Designing a minibinder against a CBS domain protein

The target was a CBS domain-containing protein from Pseudomonadota.

Target sequence: MFEQRIKNVMERKKLLLVPPQTSVREAVKLMARRKGGAVLVVEDKRLVGIFTERDAVFRVMARGRDAQTTCLADVMTPAPRTLSPDASFGHALLVMHEHGFRHVPVVVNGEPVGIVSSRMALDPDLEEFVSEAHRRKRLRRELGEPLAR

Starting binder sequence: MEEEFEEYFIKIIKKYGFYSEELEEYYEIAKKFFKNDPELFKEFLELVFMEFQDEELFEEFFEEEEEEN

Structure prediction before any mutation:
Amino acid sequence: MFEQRIKNVMERKKLLLVPPQTSVREAVKLMARRKGGAVLVVEDKRLVGIFTERDAVFRVMARGRDAQTTCLADVMTPAPRTLSPDASFGHALLVMHEHGFRHVPVVVNGEPVGIVSSRMALDPDLEEFVSEAHRRKRLRRELGEPLAR
Amino acid sequence: MEEEFEEYFIKIIKKYGFYSEELEEYYEIAKKFFKNDPELFKEFLELVFMEFQDEELFEEFFEEEEEEN
């Protein structure tokens, strides 16, 4: 499961793509109604930024900025960290953990083709695999012998 | 309006089974921001709870990996 390519597990259909001049209010409505914690900001087919629900709360709402007149270009994270669809899912998990990211865009030649999120690490199949690997690893240490198949 | 926001916050705390001072900070900020749009408030607050729940479980996953070393 960790060796799975990102392209096999990434979210493709629910990408929230918006231009940089999109208002914060429109971005917040999109995130809330589509149940997505991040929008990807795209200009000329290229990813230029990311804006999250956390950014909306702390960069806009808490600072009293007007969400209707504030554009994402002014409050987004520009040039965000990205991954290739050919990279491993395990690499994506590590990037998210090391940097505290909840979402990582997946790009090809600068164009967003998907997103991976911390929610994907909670996939029951992946979670069961990791939990089983941990259990077998503990038993091997304690007994010093291979587990039966 | 204010009562509706508080009732929903309590309801969603019960639904997700956790509370924190950070979540209350998000609630207070969102309540002021969405005071005239209670439906969007509810949708956004639930998104916040979903993101918090996912992050908590994600961090527990990595803590278990580290303890296994």

All structures and binding outcomes here are computational predictions, and none has been measured.

1. We began with the swaps E59→N and N69→F. In the starting binder, our first reference, E59 grazed the target's H97, and the terminal N69 had no lasting partner. The variant ranked higher and became the new reference. Neither new residue kept hold of the target, so the contacts left the gain unexplained.

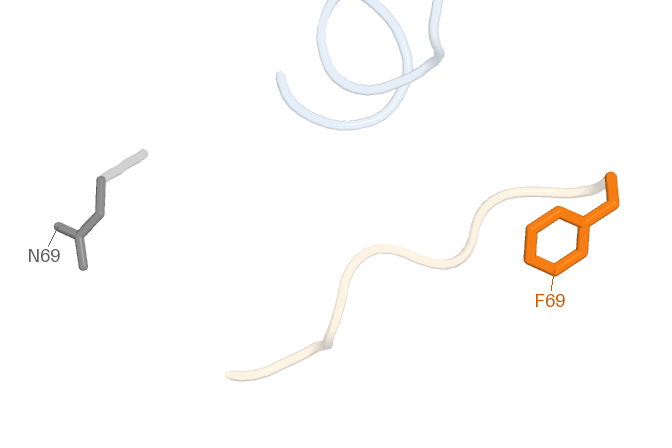
N69→F, with no target residue near enough to draw; close-ups show old side chains in gray, new ones in orange and target residues in blue. Each close-up shows one of several predicted models, with close polar atoms joined by dashes; a bond that most other predictions lack is treated as absent in the text.

2. Next came L47→A and E63→R, both in the binder's third helix. L47 lay against the target's M31 and its K35–G37 loop, while E63 brushed K137 and R140. This variant was predicted to bind far more weakly. A47 reached only K35, R63 sat near the like-charged target R140, and the binder's E51 lost its hydrogen bond to target H103. Lost hydrophobic bulk and charge repulsion could each have contributed.

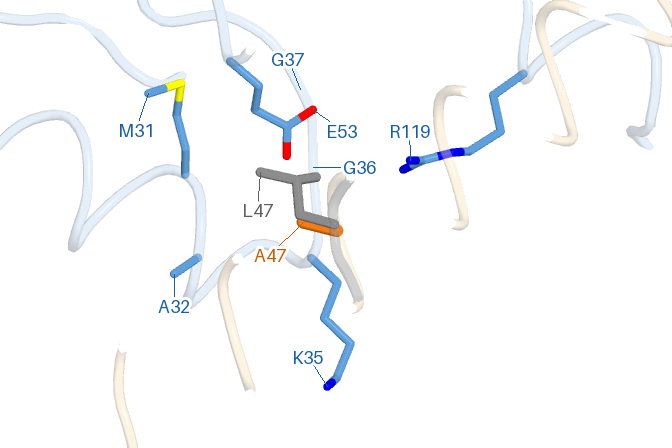
L47→A beside target M31, K35, G36 and G37.

3. We then tried E25→D and L40→F. E25, in the second helix, rested on the target's F58, and L40, in the third, on its K29. The pair ranked much lower. The shorter D25 no longer reached the target. F40 spread across target V28, K29 and A32, but the binder's F34 lost V28 and its D37 lost a salt bridge to R25. The larger ring may have crowded out its neighbors.

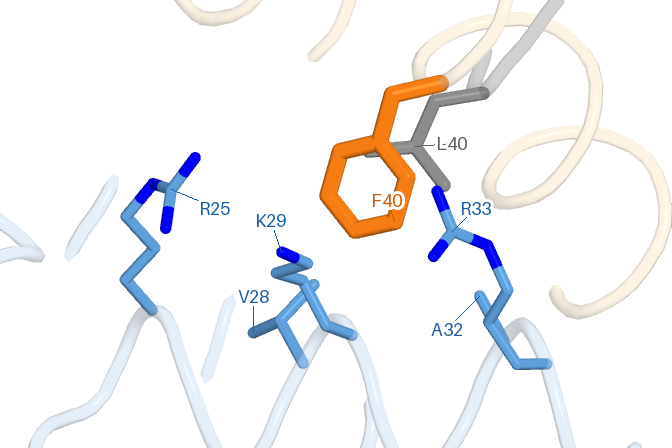
L40→F beside target V28, K29 and A32.

4. This variant combined Y26→M and D54→G. Y26, in the second helix, hydrogen-bonded to the target's R54 and leaned on V57 and F58; D54, in the third, formed a salt bridge with target R119. The swaps were predicted to boost binding, and both entered the reference. M26 lay along target R54, V57 and F58. G54 made only glancing contacts, but the binder's M50 and E51 now met R119. Flexible methionine may have suited its largely nonpolar patch, or removing the aspartate may have let the helix settle differently.

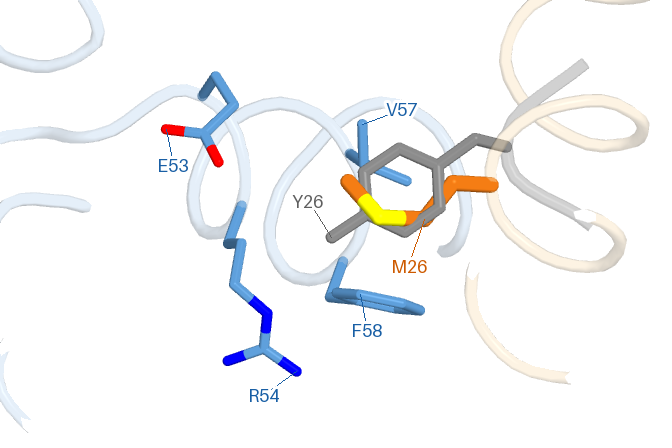
Y26→M beside target R54, V57 and F58.

5. Now we made F33→I, Q53→V, F58→I and E67→Y. The binder's F33 covered target M61 and A67, Q53 touched L122, and F58 nestled among L93, M96, H97 and S118; E67 had no regular partner. The result was a far poorer predicted binder, which could not be placed reliably on the target. Two interface rings had gone, and the incoming beta-branched residues are less suited to helices, but no single swap could be blamed.

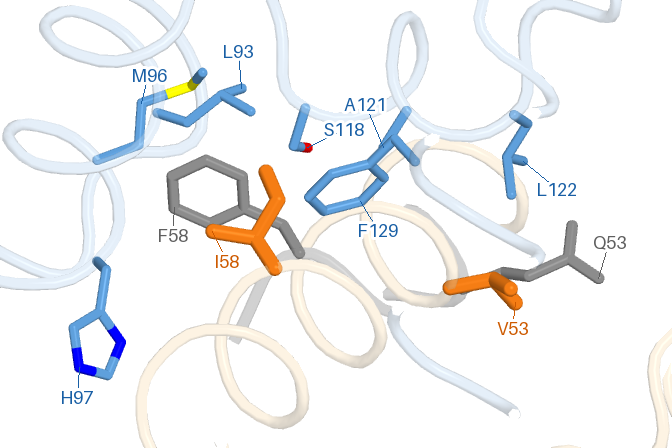
F58→I and Q53→V near target L93, M96, H97, S118 and L122.

6. The next swaps were P38→L, F52→E, E55→A and E64→N, all in the third helix. F52 and E55 both lay against the target's R102, with E55 forming a salt bridge, while P38 and E64 were free of the target. The variant was predicted to bind more tightly and took over as the reference with all four swaps. E52 now supplied the salt bridge, A55 still touched R102, and L38 and N64 stayed clear. Position 52 may have presented the acid better, though the gain belonged to the whole set.

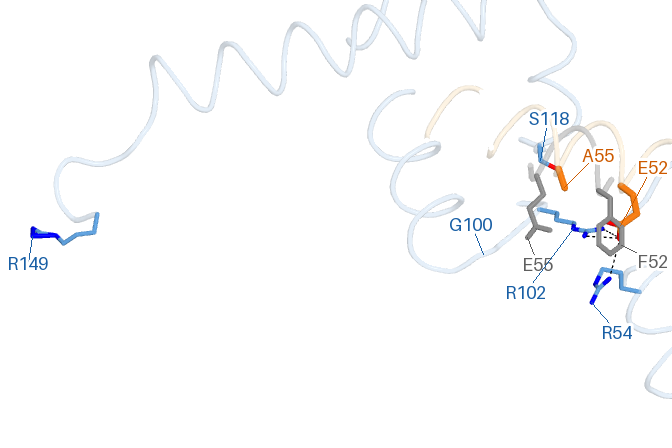
F52→E and E55→A around target R102.

7. We turned to F62→L and E65→D, toward the end of the third helix. F62 sat against the target's L94 and H97, and E65 made no consistent contact. The ranking barely moved, so the reference stayed. L62 kept H97 but lost L94, and D65 paired with target R140. Either the ring was dispensable or the new salt bridge offset its loss.

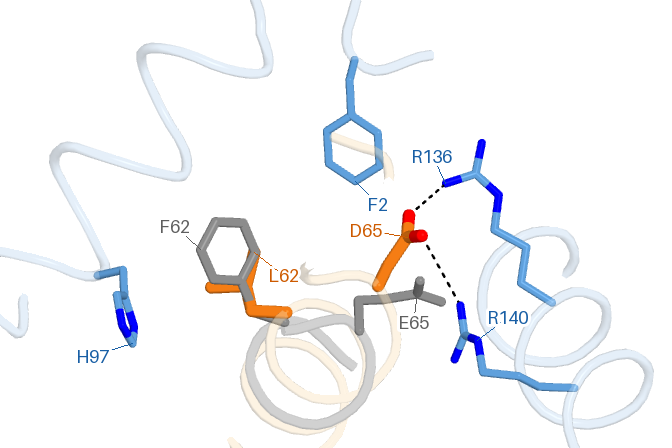
F62→L and E65→D with target H97 and R140.

8. Here F61→M accompanied E65→D. Neither old residue engaged the target steadily. Predicted binding was essentially unchanged. M61 reached the target's F2, F129 and A133, while D65 found no stable partner this time. Extra contacts at this edge apparently counted for little.

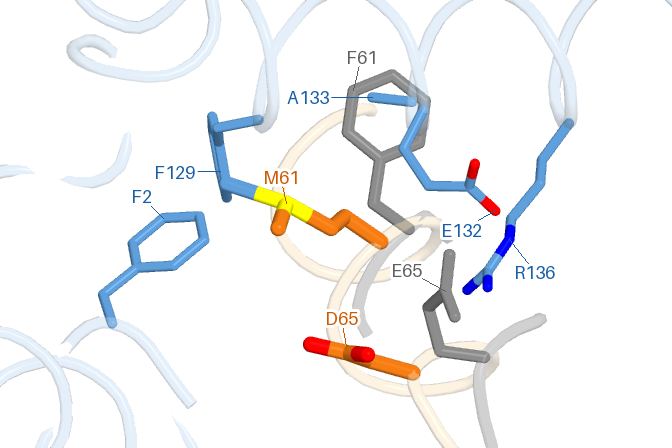
F61→M and E65→D near target F2, F129 and A133.

9. Then came D37→P and E51→A. D37, in the loop before the third helix, skimmed the target's R25. E51 lay against target G37 and the like-charged E53, hydrogen-bonded to H103 and formed a salt bridge with R119. This variant ranked far lower, and its position on the target was uncertain. Alanine could make neither polar bond, which seemed the likelier cause, although proline might also have distorted the loop.

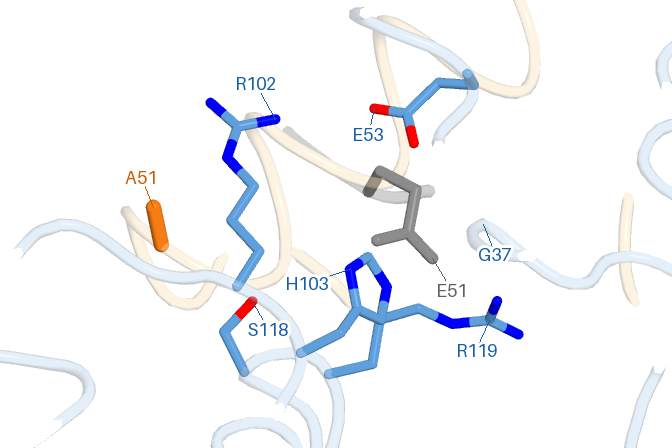
E51→A overlaid on the reference pose, with target G37, E53, H103 and R119.

10. We next combined I29→E, F44→L, E52→A and F58→L. The binder's I29 touched target V57, M61 and A62, and F44 spanned V28, A32, E53, V57 and M61. E52 paired with target R102, and F58 occupied the patch around L93 and M96. These swaps were predicted to diminish binding sharply. E29 lost M61, L44 kept only V28, A52 gave up the salt bridge, and L58 held just L93 and M96. Adding a charge to the hydrophobic patch around target V57 and M61 while shrinking F44 was plausibly costly.

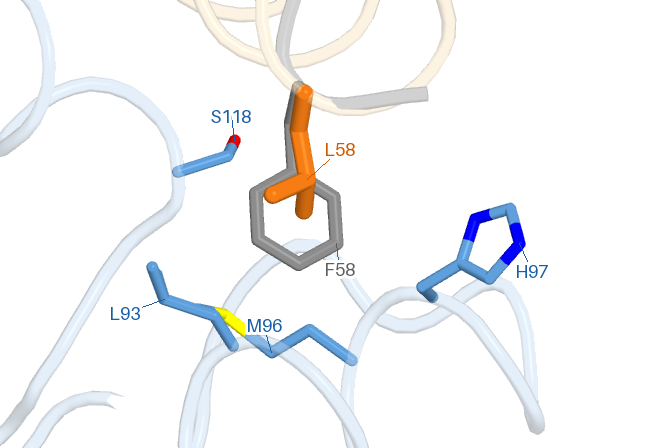
F58→L beside target L93, M96, H97 and S118.

11. This variant paired K11→M, in the first helix, with E65→D. Both old residues were out of steady reach of the target. It ranked about level with the reference. Neither replacement formed a lasting contact, consistent with both positions lying outside the main interface.

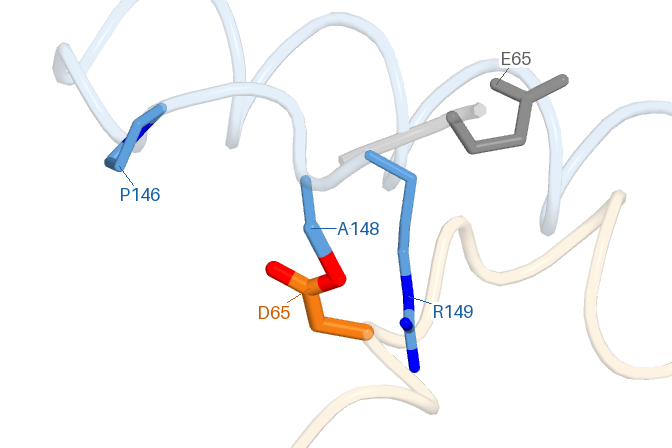
E65→D near target P146, A148 and R149.

12. We tried the charge reversal E43→K, again with E65→D. E43, in the third helix, touched the target's A32 and formed a salt bridge with R33; E65 was unengaged. The variant was neither a better nor a poorer predicted binder. K43 retained A32 without the salt bridge, suggesting that this charge pair was expendable. D65 now met target P146 and L147, so its contacts seemed to wander from model to model.

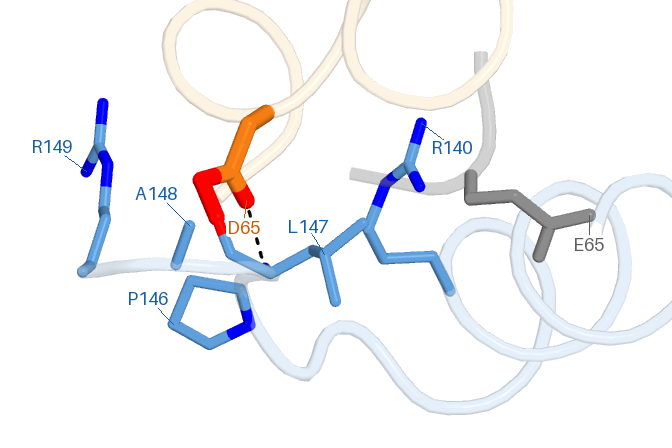
E65→D near target R140, P146 and L147.

13. Next were V48→P and F61→S, both within the third helix. V48 only brushed the target's E53, and F61 had no persistent partner. Predicted binding was much weaker, and no dependable bound arrangement emerged. Lost contacts hardly explained that. Proline lacks the backbone NH a helix needs, so it probably disrupted the stretch carrying the binder's F44, L47 and E51.

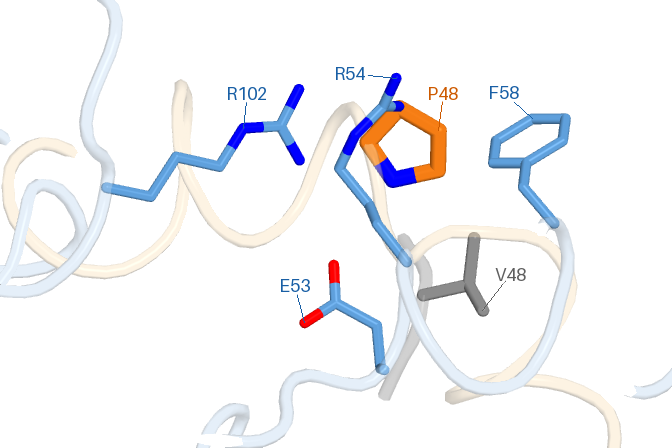
V48→P overlaid on the reference pose, near target E53 and R54.

14. We then introduced E46→R, F58→W, E65→R and E66→R. E46 grazed the target's K35, the binder's F58 sat among target L93, M96, H97 and S118, and E65 and E66 were unengaged. The variant ranked far below the reference, with no trustworthy placement. Tryptophan may have been too bulky, or the added positive charge may have been repelled by the target's many arginines and lysines.

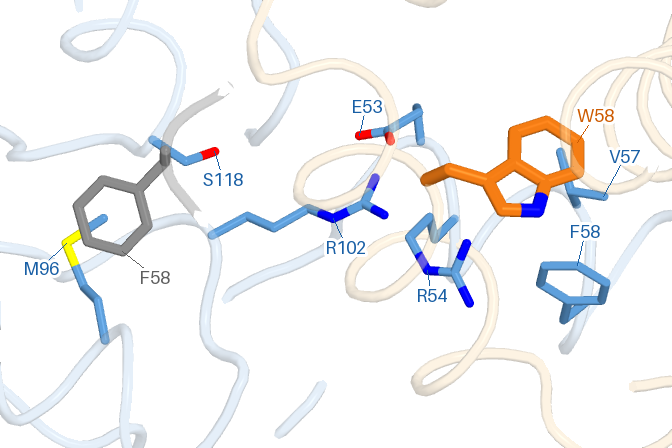
F58→W overlaid on the reference pose, with target M96, R102 and S118 among the residues drawn.

15. Another variant joined F58→L with F61→K. F58 contacted the target's L93, M96, H97 and S118, whereas F61 had no firm contact. It was predicted to bind about as well as the reference. L58 kept those partners except H97, and K61 stayed unengaged. Leucine thus seemed an adequate hydrophobic substitute at 58, pointing to the other swaps as the trouble in variant 10.

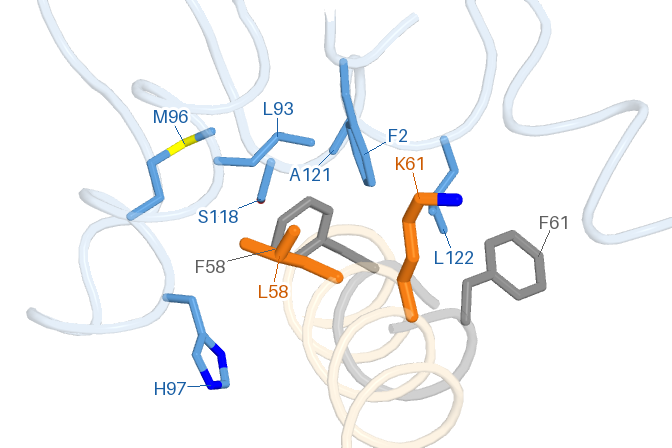
F58→L and F61→K with target L93, M96, H97 and S118.

16. We also tested N36→G, E52→V, Q53→R and F58→L. The loop residue N36 was clear of the target, E52 paired with target R102, Q53 touched L122, and F58 sat in the L93 and M96 patch. The variant was a poorer predicted binder. G36 stayed clear, R53 kept L122, and L58 sat as in variant 15. V52 merely grazed R102, which the binder's E22 took up, and E51 lost its hydrogen bond to target H103. Since L58 had been tolerated, this disturbed polar network was a plausible cause.

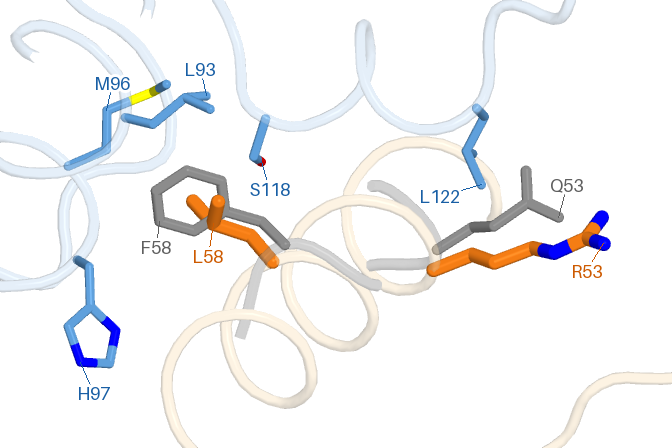
F58→L and Q53→R with target L93, M96, S118 and L122.

The best design overall was variant 6, carrying Y26→M, P38→L, F52→E, D54→G, E55→A, E59→N, E64→N and N69→F. It ranked far higher than the starting binder, and its interface was predicted with confidence.

Final binder sequence: MEEEFEEYFIKIIKKYGFYSEELEEMYEIAKKFFKNDLELFKEFLELVFMEEQGAELFNEFFENEEEEF

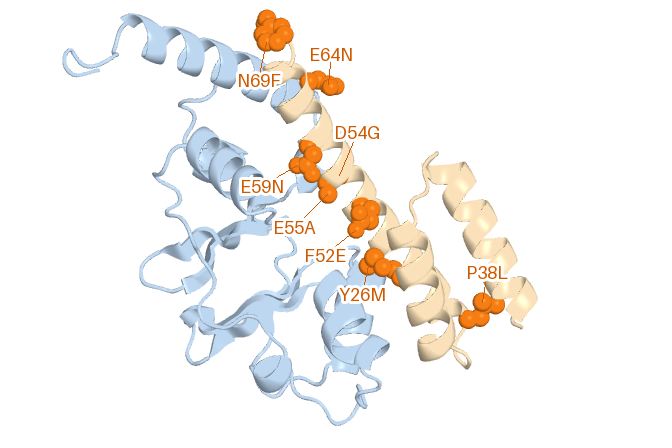
The final complex, with the target in pale blue, the binder in pale orange and side chains that differ from the start as orange spheres.

So what does this target want? The predictions favor a broad hydrophobic face on the binder's second and third helices. M26, I29, F33, F34, F44 and L47 covered the target's V28, M31, A32, V57, F58 and M61, with L40 beside K29. Farther along, the binder's L57, F58 and F62 met target L122, L93, M96 and H97, and leucine appeared acceptable at 58 or 62. Between these patches, the predictions favor acids at binder positions 51, facing target H103 and R119, and 52, facing R102, with small residues at 54 and 55. Binder positions 11, 43, 61 and 65 tolerated some change.

The predictions argue against shrinking F44 or L47, putting a charge at 29, enlarging L40, removing the acids at 51 or 52, adding arginines near the target's basic residues, or placing proline in the middle of the third helix. Because every variant carried several swaps, each of these preferences remains an inference.